Biochemist: The target is an SH3b domain-containing protein from Kurthia, possibly just one domain of it.

Target sequence: MANRQTLSDIVTDCFKEQLMTNYVAKNPVYVRSGPGTGYEALGYLEKDEVVGVFCTAGAWCKVQFHHQIGYVNKLYLQELS

Starting antibody Fv: VH: EVQLQQSGTVLARPGASVKMSCKASGYTFTNYDIHWVKQRPGQGLEWIGTISPGSGYTSYNQKFKGKAKLTAVTSASTAYMEVSSLTNEDSAVYYCTRIPDGDYNKDSYWGQGTSVTVSS VL: DVLMTQTPLSLPVSLGDQASISCRSSQSLLLKDGLFILEWYLQKPGQSPKLLIYKGSDRASGVPDRFSGSGSGTDFTLKISRVEAEDLGVYYCFQTARKPTFGGGTKLEIK

A model of the two together, with the target as the first chain:
């Protein structure tokens, strides 16, 4: 049986303070409140919209979304440098 | 040719547990969430929970917390659901599914379902 | 949690008729002007559900254009312009704007 991983464990693996790296949305994509499609949506990125990424955990990038932390599936993002 | 292949029919007694599997092929398993869905005979669809396989993050319908446990083994491209303390109300077909999260993939993929029958 | 209410529960039709299925959410699913996280699925007898519509109005791959989805923040409609025998089954709306929730289903059947 695989170990259960909680959200708080994963948040501990990402930096609280850090440089953001700019990414661009390759396709329109939802921004989630947590790292998964079972979490509430906060909004949406349009194609070519730029977003700052703090870190990536599995398939989910932790991003700055307006005034809050959001999560975006990394398949939709391309690093800008 | 994305496929989700689920484990076979389960006959179980009240009070037991069942662990069913959902093996993914045709795509990179850790790039997409797996949702689990319950359907009782003659009834509608009910969301159980979601797992993000690469990280192990889970989100549950409050109704199923403590009842269902979602895990994944990334080296086997397989998601699992364990349903515990079985009662007649747990007799259902259980689906795993991968749904779209934007315009990158414009389709869903469903397993064939695992039928669980709980009887004394 | 969001309650998704579908009407009607059963919709008897003749082949070739237009059909209209309604789904109502207890909370707004709107993210942007005209954009929703709402999907429509068809489950044919003995089969797994199949995606018809996502994002409220966009057809999934291979879905015929006789299927159309529309809606506002809480009221959503799936229309079938000319019902064919392969369209019979149970239709579910599904949202992931909040914790995921299915509607109760609408059975499309021959009168």
């Amino acid at each position: 049986m695989a170990n259960r991983q909680t959200l708080s464990d994963i948040v501990t693996d990402c930096f609280k303070e850090q440089l953001m790296t700019n990414y661009v949305a390759k396709n329109p994509v939802y921004v989630r409140s947590g790292p998964g499609t079972g979490y509430e949506a906060l909004g949406y990125l349009e194609k070519d919209e730029v977003v700052g990424v703090f870190c990536t955990a599995g398939a989910w990038c932790k991003v700055q979304f307006h005034h809050q932390i959001g999560y975006v599936n990394k398949l939709y993002l391309q690093e800008l440098s | 040719e994305v496929q989700l292949q689920q484990s076979g029919t389960v006959l179980a007694r009240p009070g037991a547990s069942v662990k069913m599997s959902c093996k993914a092929s045709g795509y990179t398993f850790t790039n997409y969430d797996i949702h689990w869905v319950k359907q009782r005979p003659g009834q509608g669809l009910e969301w159980i929970g979601t797992i993000s396989p690469g990280s192990g993050y889970t989100s549950y319908n409050q109704k199923f917390k403590g009842k269902a446990k979602l895990t994944a083994v990334t080296s086997a491209s397989t998601a699992y659901m364990e349903v515990s303390s079985l009662t007649n109300e747990d007799s259902a077909v259980y689906y795993c599914t991968r749904i779209p999260d934007g315009d990158y993939n414009k389709d869903s993929y469903w397993g064939q379902g695992t039928s669980v029958t709980v009887s004394s | 949690d969001v309650l998704m209410t579908q009407t009607p529960l059963s919709l008897p039709v003749s082949l070739g008729d237009q059909a209209s299925i309604s789904c109502r959410s207890s909370q707004s699913l709107l993210l942007k002007d005209g954009l929703f996280i709402l999907e429509w699925y068809l489950q044919k007898p003995g089969q797994s559900p199949k995606l018809l519509i996502y994002k409220g109005s966009d057809r999934a791959s291979g879905v015929p254009d006789r299927f159309s989805g529309s809606g506002s923040g809480t009221d959503f409609t799936l229309k079938i312009s000319r019902v064919e025998a392969e369209d019979l089954g149970v239709y579910y709306c599904f949202q992931t704007a909040r914790k995921p929730t299915f509607g109760g289903g609408t059975k499309l059947e021959i009168k």

Where is the site?

Structural biologist: It spans strands carrying Tyr30, Arg32 and Tyr44, the loop from Pro35 to Ala41, and helical Leu75 and Tyr76. Antibody residues are labelled heavy or light and numbered sequentially along each chain; unlabelled residues are the target's. Every structure and binding outcome here is computed, not measured.

Biochemist: The first trial pairs heavy p.Ser59Val with light p.Lys32Arg. The serine hydrogen-bonds to Gly38's backbone; the lysine salt-bridges Glu46. Do they raise predicted binding?

Structural biologist: They don't; it's flat, so the start stands. Arginine keeps the salt bridge, and valine lies against Gly38 and Tyr39 without the hydrogen bond.

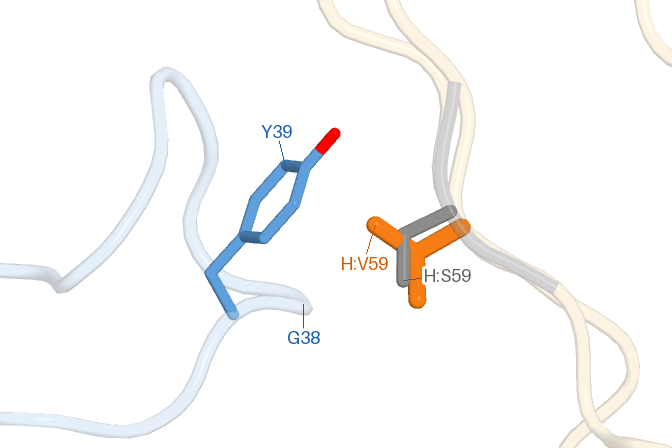
Heavy p.Ser59Val beside Gly38 and Tyr39, with old side chains gray, new ones orange and target residues blue. Dashes in these pictures mark polar contacts in a single prediction; the discussion ignores those that don't recur across predictions.

Biochemist: I can only fund improvements. Do heavy p.Asp33Lys, heavy p.Ser59Asn and light p.Arg98Ile qualify? The aspartate hydrogen-bonds to Thr37 and Trp60, the serine to Gly38, and the arginine touches Glu40.

Structural biologist: They don't; predicted binding plunges, and no reliable pose emerges. Lysine cannot accept hydrogen bonds as aspartate does, a plausible but unisolated cause.

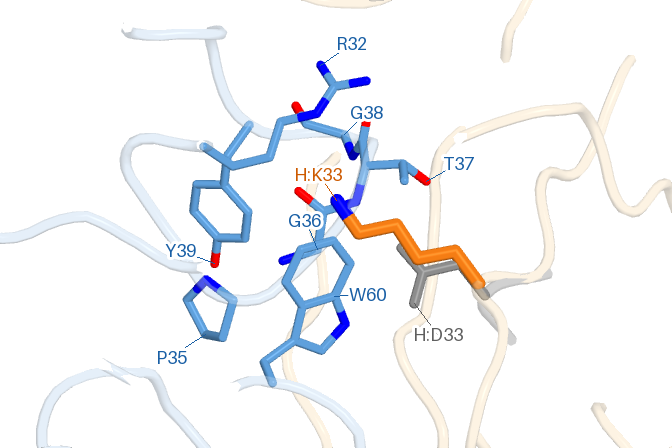
Heavy p.Asp33Lys, overlaid on the earlier pose, near Thr37 and Trp60.

Biochemist: Keep, cut or indifferent: heavy p.Ser52Thr, heavy p.Tyr57Ser and light p.Lys99Arg? The serine bonds to Pro35 and Trp60, the tyrosine contacts Leu7, Ile10 and Pro35, and the lysine grazes Gly38.

Structural biologist: Cut; modelled binding worsens. Threonine loses Trp60, the new serine trades packing for a hydrogen bond to Tyr39, and arginine stays peripheral. Either heavy mutation could be responsible.

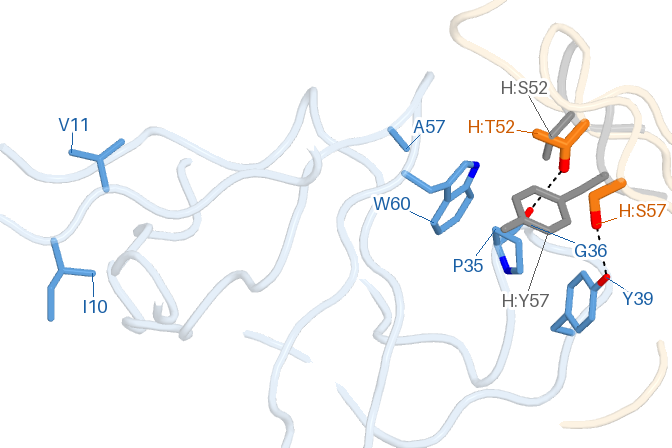
Heavy p.Tyr57Ser and p.Ser52Thr near Pro35, Tyr39 and Trp60.

Biochemist: Suppose we had heavy p.Gly102Lys, heavy p.Tyr104Glu and light p.Thr96Asn. Both heavy backbones bond to Tyr76, the tyrosine also contacts Asn27 and Leu75, and the threonine bonds to Arg32. A poorer binder?

Structural biologist: Yes, far poorer by prediction, with no trustworthy pose. Placing charges by the largely nonpolar Leu75 and Tyr76 may be costly.

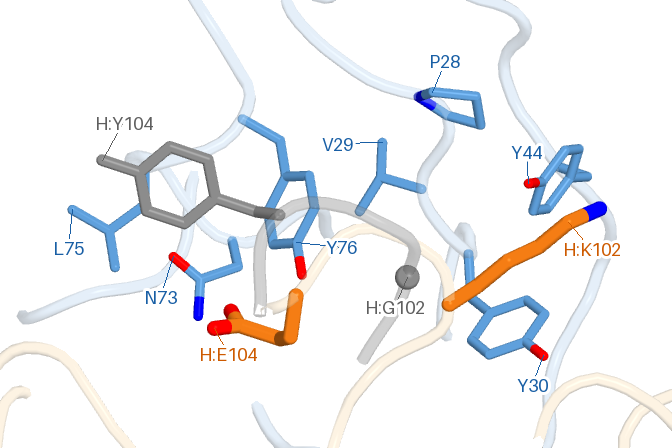
Heavy p.Tyr104Glu and p.Gly102Lys, overlaid on the earlier pose, near Leu75 and Tyr76.

Biochemist: Say whether heavy p.Tyr57Ala, light p.Ala97Leu and light p.Arg98Lys raise binding. The tyrosine meets Leu7, Ile10 and Pro35, the alanine pairs backbones with Ala41, and the arginine touches Glu40.

Structural biologist: They don't; the prediction is level, so we retain the start. The new alanine only brushes Pro35, leucine preserves the backbone bond, and lysine salt-bridges Glu40. Either the ring is dispensable or gains offset its loss.

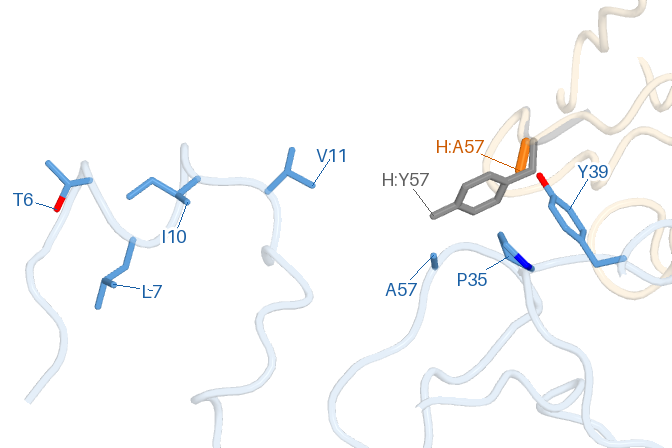
Heavy p.Tyr57Ala near Leu7, Ile10 and Pro35.

Biochemist: Do heavy p.Asn31Asp, p.Tyr57Val and p.Ser59Val earn my budget? The asparagine contacts Asn73 and Leu75; the other two flank the Pro35 to Tyr39 loop.

Structural biologist: They do; predicted binding rises, making this the best design so far. Aspartate keeps the asparagine's contacts, both valines rest on Tyr39, and heavy Asp101 gains a backbone bond with Tyr30. Compact nonpolar groups may seat that loop better, though credit is shared.

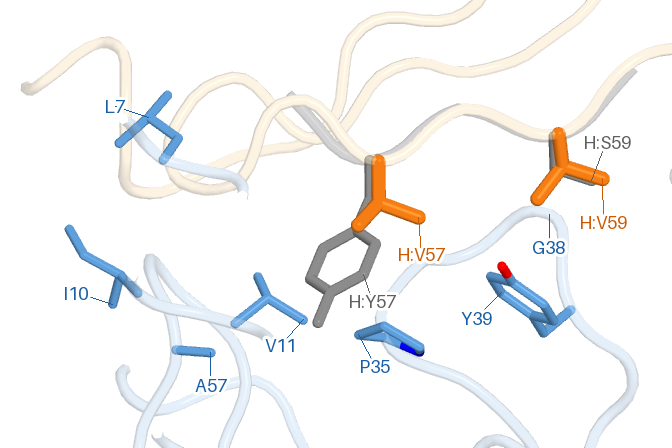
Heavy p.Tyr57Val and p.Ser59Val near Pro35, Gly38 and Tyr39.

Biochemist: From there, your call on heavy p.Val59Leu, heavy p.Gly102Asp and light p.Thr96Ala? The valine covers Gly38 and Tyr39, the glycine bonds to Tyr76, and the threonine to Arg32.

Structural biologist: Cut; computed binding falls steeply. Leucine packs similarly and aspartate bonds to Asn27 and Tyr76, but alanine holds Arg32 only by its backbone, and heavy Asp101 loses Tyr30. The added contacts may displace CDR-H3.

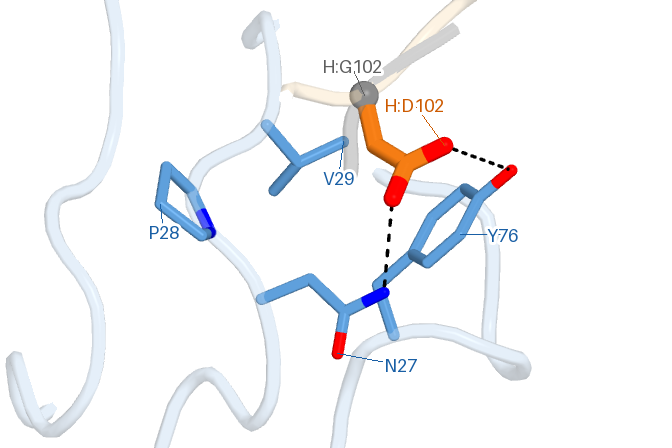
Heavy p.Gly102Asp among Asn27, Val29 and Tyr76.

Biochemist: Would heavy p.Asp101Asn, light p.Leu35Val and light p.Ala97Lys weaken it? The aspartate salt-bridges Arg32, the leucine touches Tyr44, and the alanine bonds to Ala41.

Structural biologist: No, it's predicted to bind better, and becomes the best design so far. Asparagine hydrogen-bonds to Arg32, and valine retains Tyr44. Lysine adds a salt bridge to Glu40 and a further bond to Ala41's backbone, which may explain the gain.

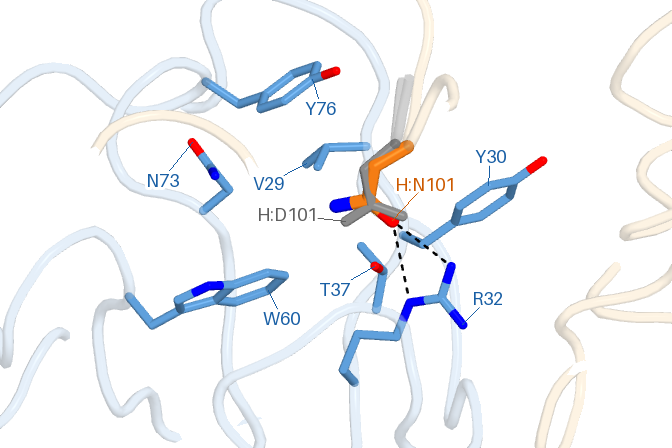
Heavy p.Asp101Asn near Tyr30, Arg32 and Thr37.

Biochemist: Do heavy p.Asp31Arg, light p.Leu31Thr and light p.Phe36Leu raise binding? The aspartate contacts Asn73 and Leu75, the leucine covers Tyr30, Ala41 and Gly43, and the phenylalanine skims Tyr30.

Structural biologist: They don't; the prediction drops sharply. Arginine keeps its predecessor's contacts, but threonine shifts to Leu42 and Gly43, and neither light replacement holds Tyr30. Losing nonpolar cover there probably hurts.

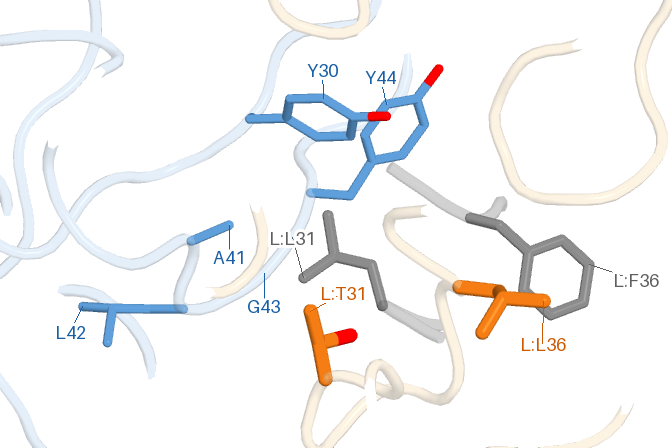
Light p.Leu31Thr and p.Phe36Leu near Tyr30, Ala41 and Gly43.

Biochemist: Are heavy p.Ser52Thr and light p.Thr96Tyr worth funding? The serine bonds to Pro35; the threonine grips Arg32 through backbone and side chain.

Structural biologist: No; expected binding is much lower. Heavy Thr52 keeps Pro35. Tyrosine lies against Tyr30 and Arg32 but loses the side-chain bond, suggesting bulk cannot replace a well-placed hydroxyl.

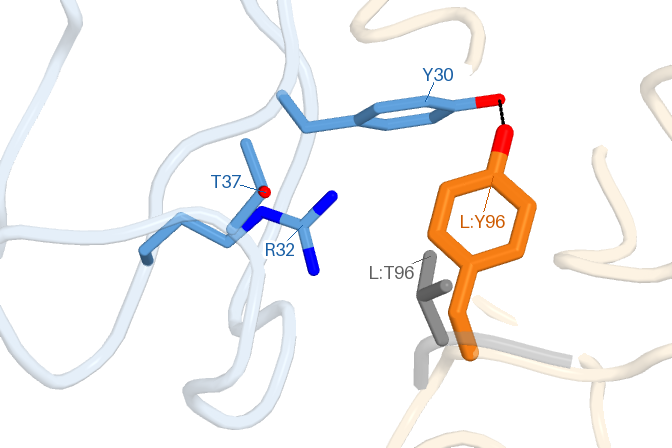
Light p.Thr96Tyr beside Tyr30 and Arg32.

Biochemist: Your verdict on heavy p.Asp33Gly, light p.Ile37Val and light p.Lys55Leu? The aspartate bonds to Thr37, the isoleucine touches Tyr30, and the lysine bonds to Tyr44.

Structural biologist: Cut; modelled binding is far worse. Glycine makes no lasting contact, valine keeps Tyr30, and leucine merely leans on Tyr30 and Tyr44. Lost hydrogen bonds are the likely cost.

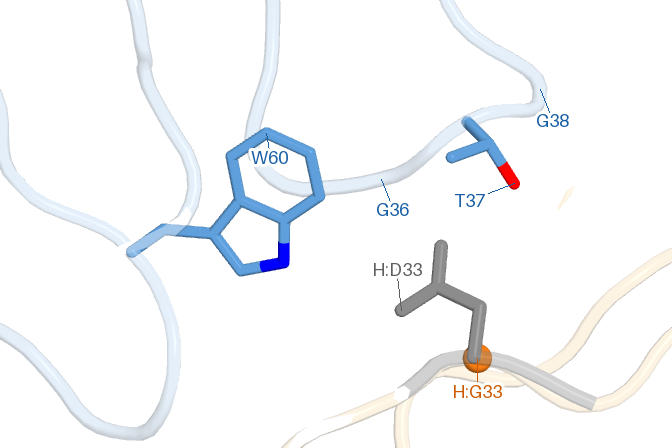
Heavy p.Asp33Gly near Gly36, Thr37 and Trp60.

Biochemist: Imagine heavy p.Val59Asn with light p.Lys97Arg. The valine covers Gly38 and Tyr39; the lysine engages Glu40 and Ala41. Poorer?

Structural biologist: Yes, the prediction is poorer. Asparagine loses Gly38, and arginine keeps Ala41 but misses Glu40. Positive charge alone seems insufficient.

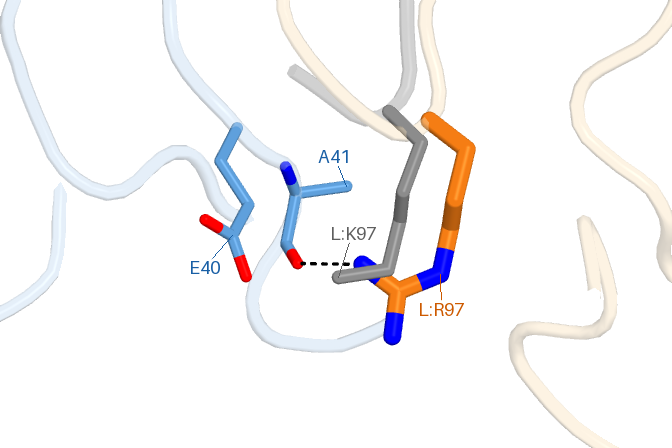
Light p.Lys97Arg beside Glu40 and Ala41.

Biochemist: Does reverting with heavy p.Val57Tyr and p.Asn101Asp raise binding? The valine meets Pro35 and Tyr39; the asparagine contacts Tyr30, Arg32 and Thr37.

Structural biologist: It doesn't; predicted binding falls greatly. Tyrosine loses Tyr39, while aspartate restores the Arg32 salt bridge. The contacts don't explain so large a drop.

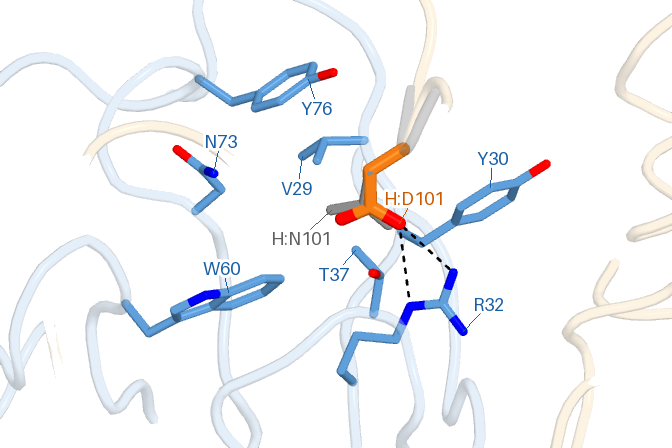
Heavy p.Asn101Asp near Tyr30, Arg32 and Thr37.

Biochemist: Would light p.Val35Leu and p.Lys97Phe qualify for funding? The valine touches Tyr44; the lysine holds Glu40 and Ala41.

Structural biologist: They wouldn't; computed binding declines. Leucine retains Tyr44, but phenylalanine keeps only the backbone pairing with Ala41, again pointing to lysine's amine.

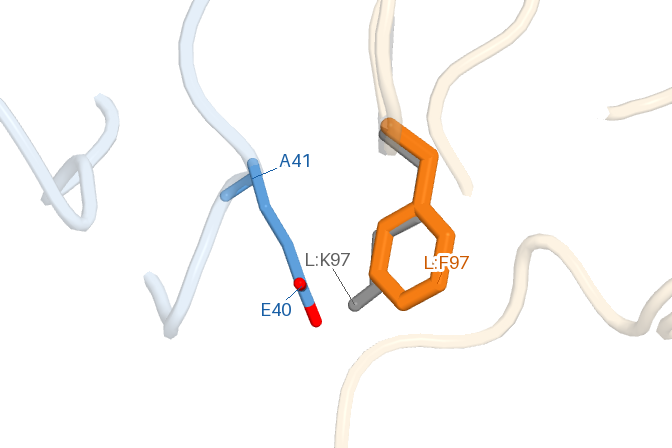
Light p.Lys97Phe beside Glu40 and Ala41.

Biochemist: Keep, cut or indifferent on heavy p.Tyr32His and p.Gly54Ala? The tyrosine rests on Leu75; the glycine has no stable contact.

Structural biologist: Keep; predicted binding improves. Histidine hardly reaches Leu75, while alanine's methyl meets Gly58, perhaps filling a small gap. Neither mutation is tried alone.

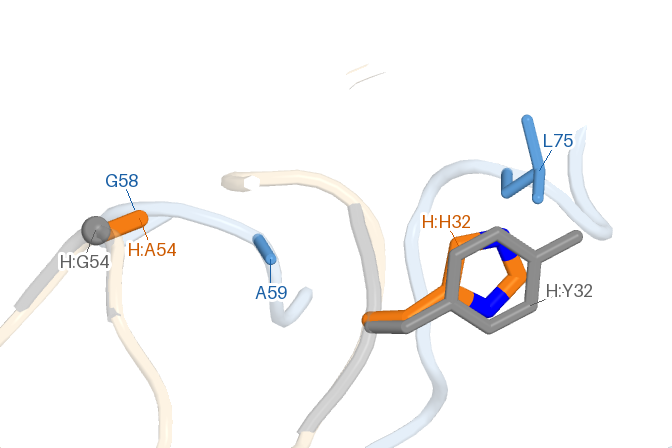
Heavy p.Gly54Ala and p.Tyr32His near Gly58 and Leu75.

Biochemist: Which design is best overall?

Structural biologist: That one, with a confidently modelled interface and predicted binding far above the start's. It carries heavy p.Asn31Asp, p.Tyr32His, p.Gly54Ala, p.Tyr57Val, p.Ser59Val and p.Asp101Asn, plus light p.Leu35Val and p.Ala97Lys.

Final sequence: VH: EVQLQQSGTVLARPGASVKMSCKASGYTFTDHDIHWVKQRPGQGLEWIGTISPASGVTVYNQKFKGKAKLTAVTSASTAYMEVSSLTNEDSAVYYCTRIPNGDYNKDSYWGQGTSVTVSS VL: DVLMTQTPLSLPVSLGDQASISCRSSQSLLLKDGVFILEWYLQKPGQSPKLLIYKGSDRASGVPDRFSGSGSGTDFTLKISRVEAEDLGVYYCFQTKRKPTFGGGTKLEIK

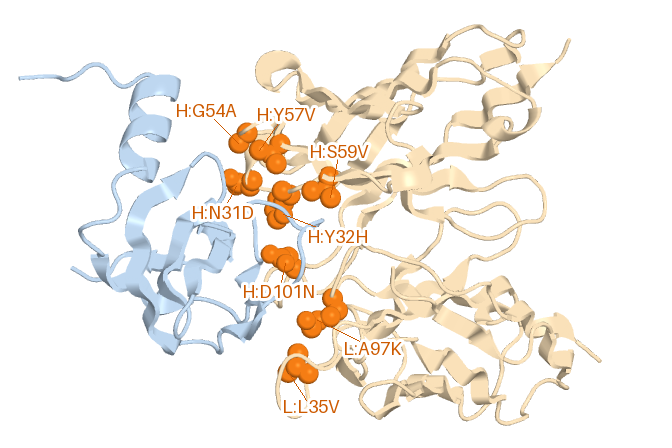
The final complex, target pale blue and binder pale orange, with side chains that differ from the start as orange spheres.

Biochemist: So what does this target want?

Structural biologist: The predictions favor short polar groups at the center: heavy Asp33 and His35 at Thr37, and heavy Asn101 and light Thr96 at Arg32. Around them they favor compact nonpolar groups, with heavy Val57 and Val59 on Tyr39 and heavy Ala54 on Gly58. Light Leu31 covers Tyr30, heavy Tyr104 covers Leu75 and Tyr76, and light Lys97 and Lys32 pair with Glu40 and Glu46.

They disfavor replacing heavy Asp33, heavy Gly102 or light Thr96, or exchanging light Lys97 for arginine or phenylalanine. Because the mutations come in groups, each preference remains an inference.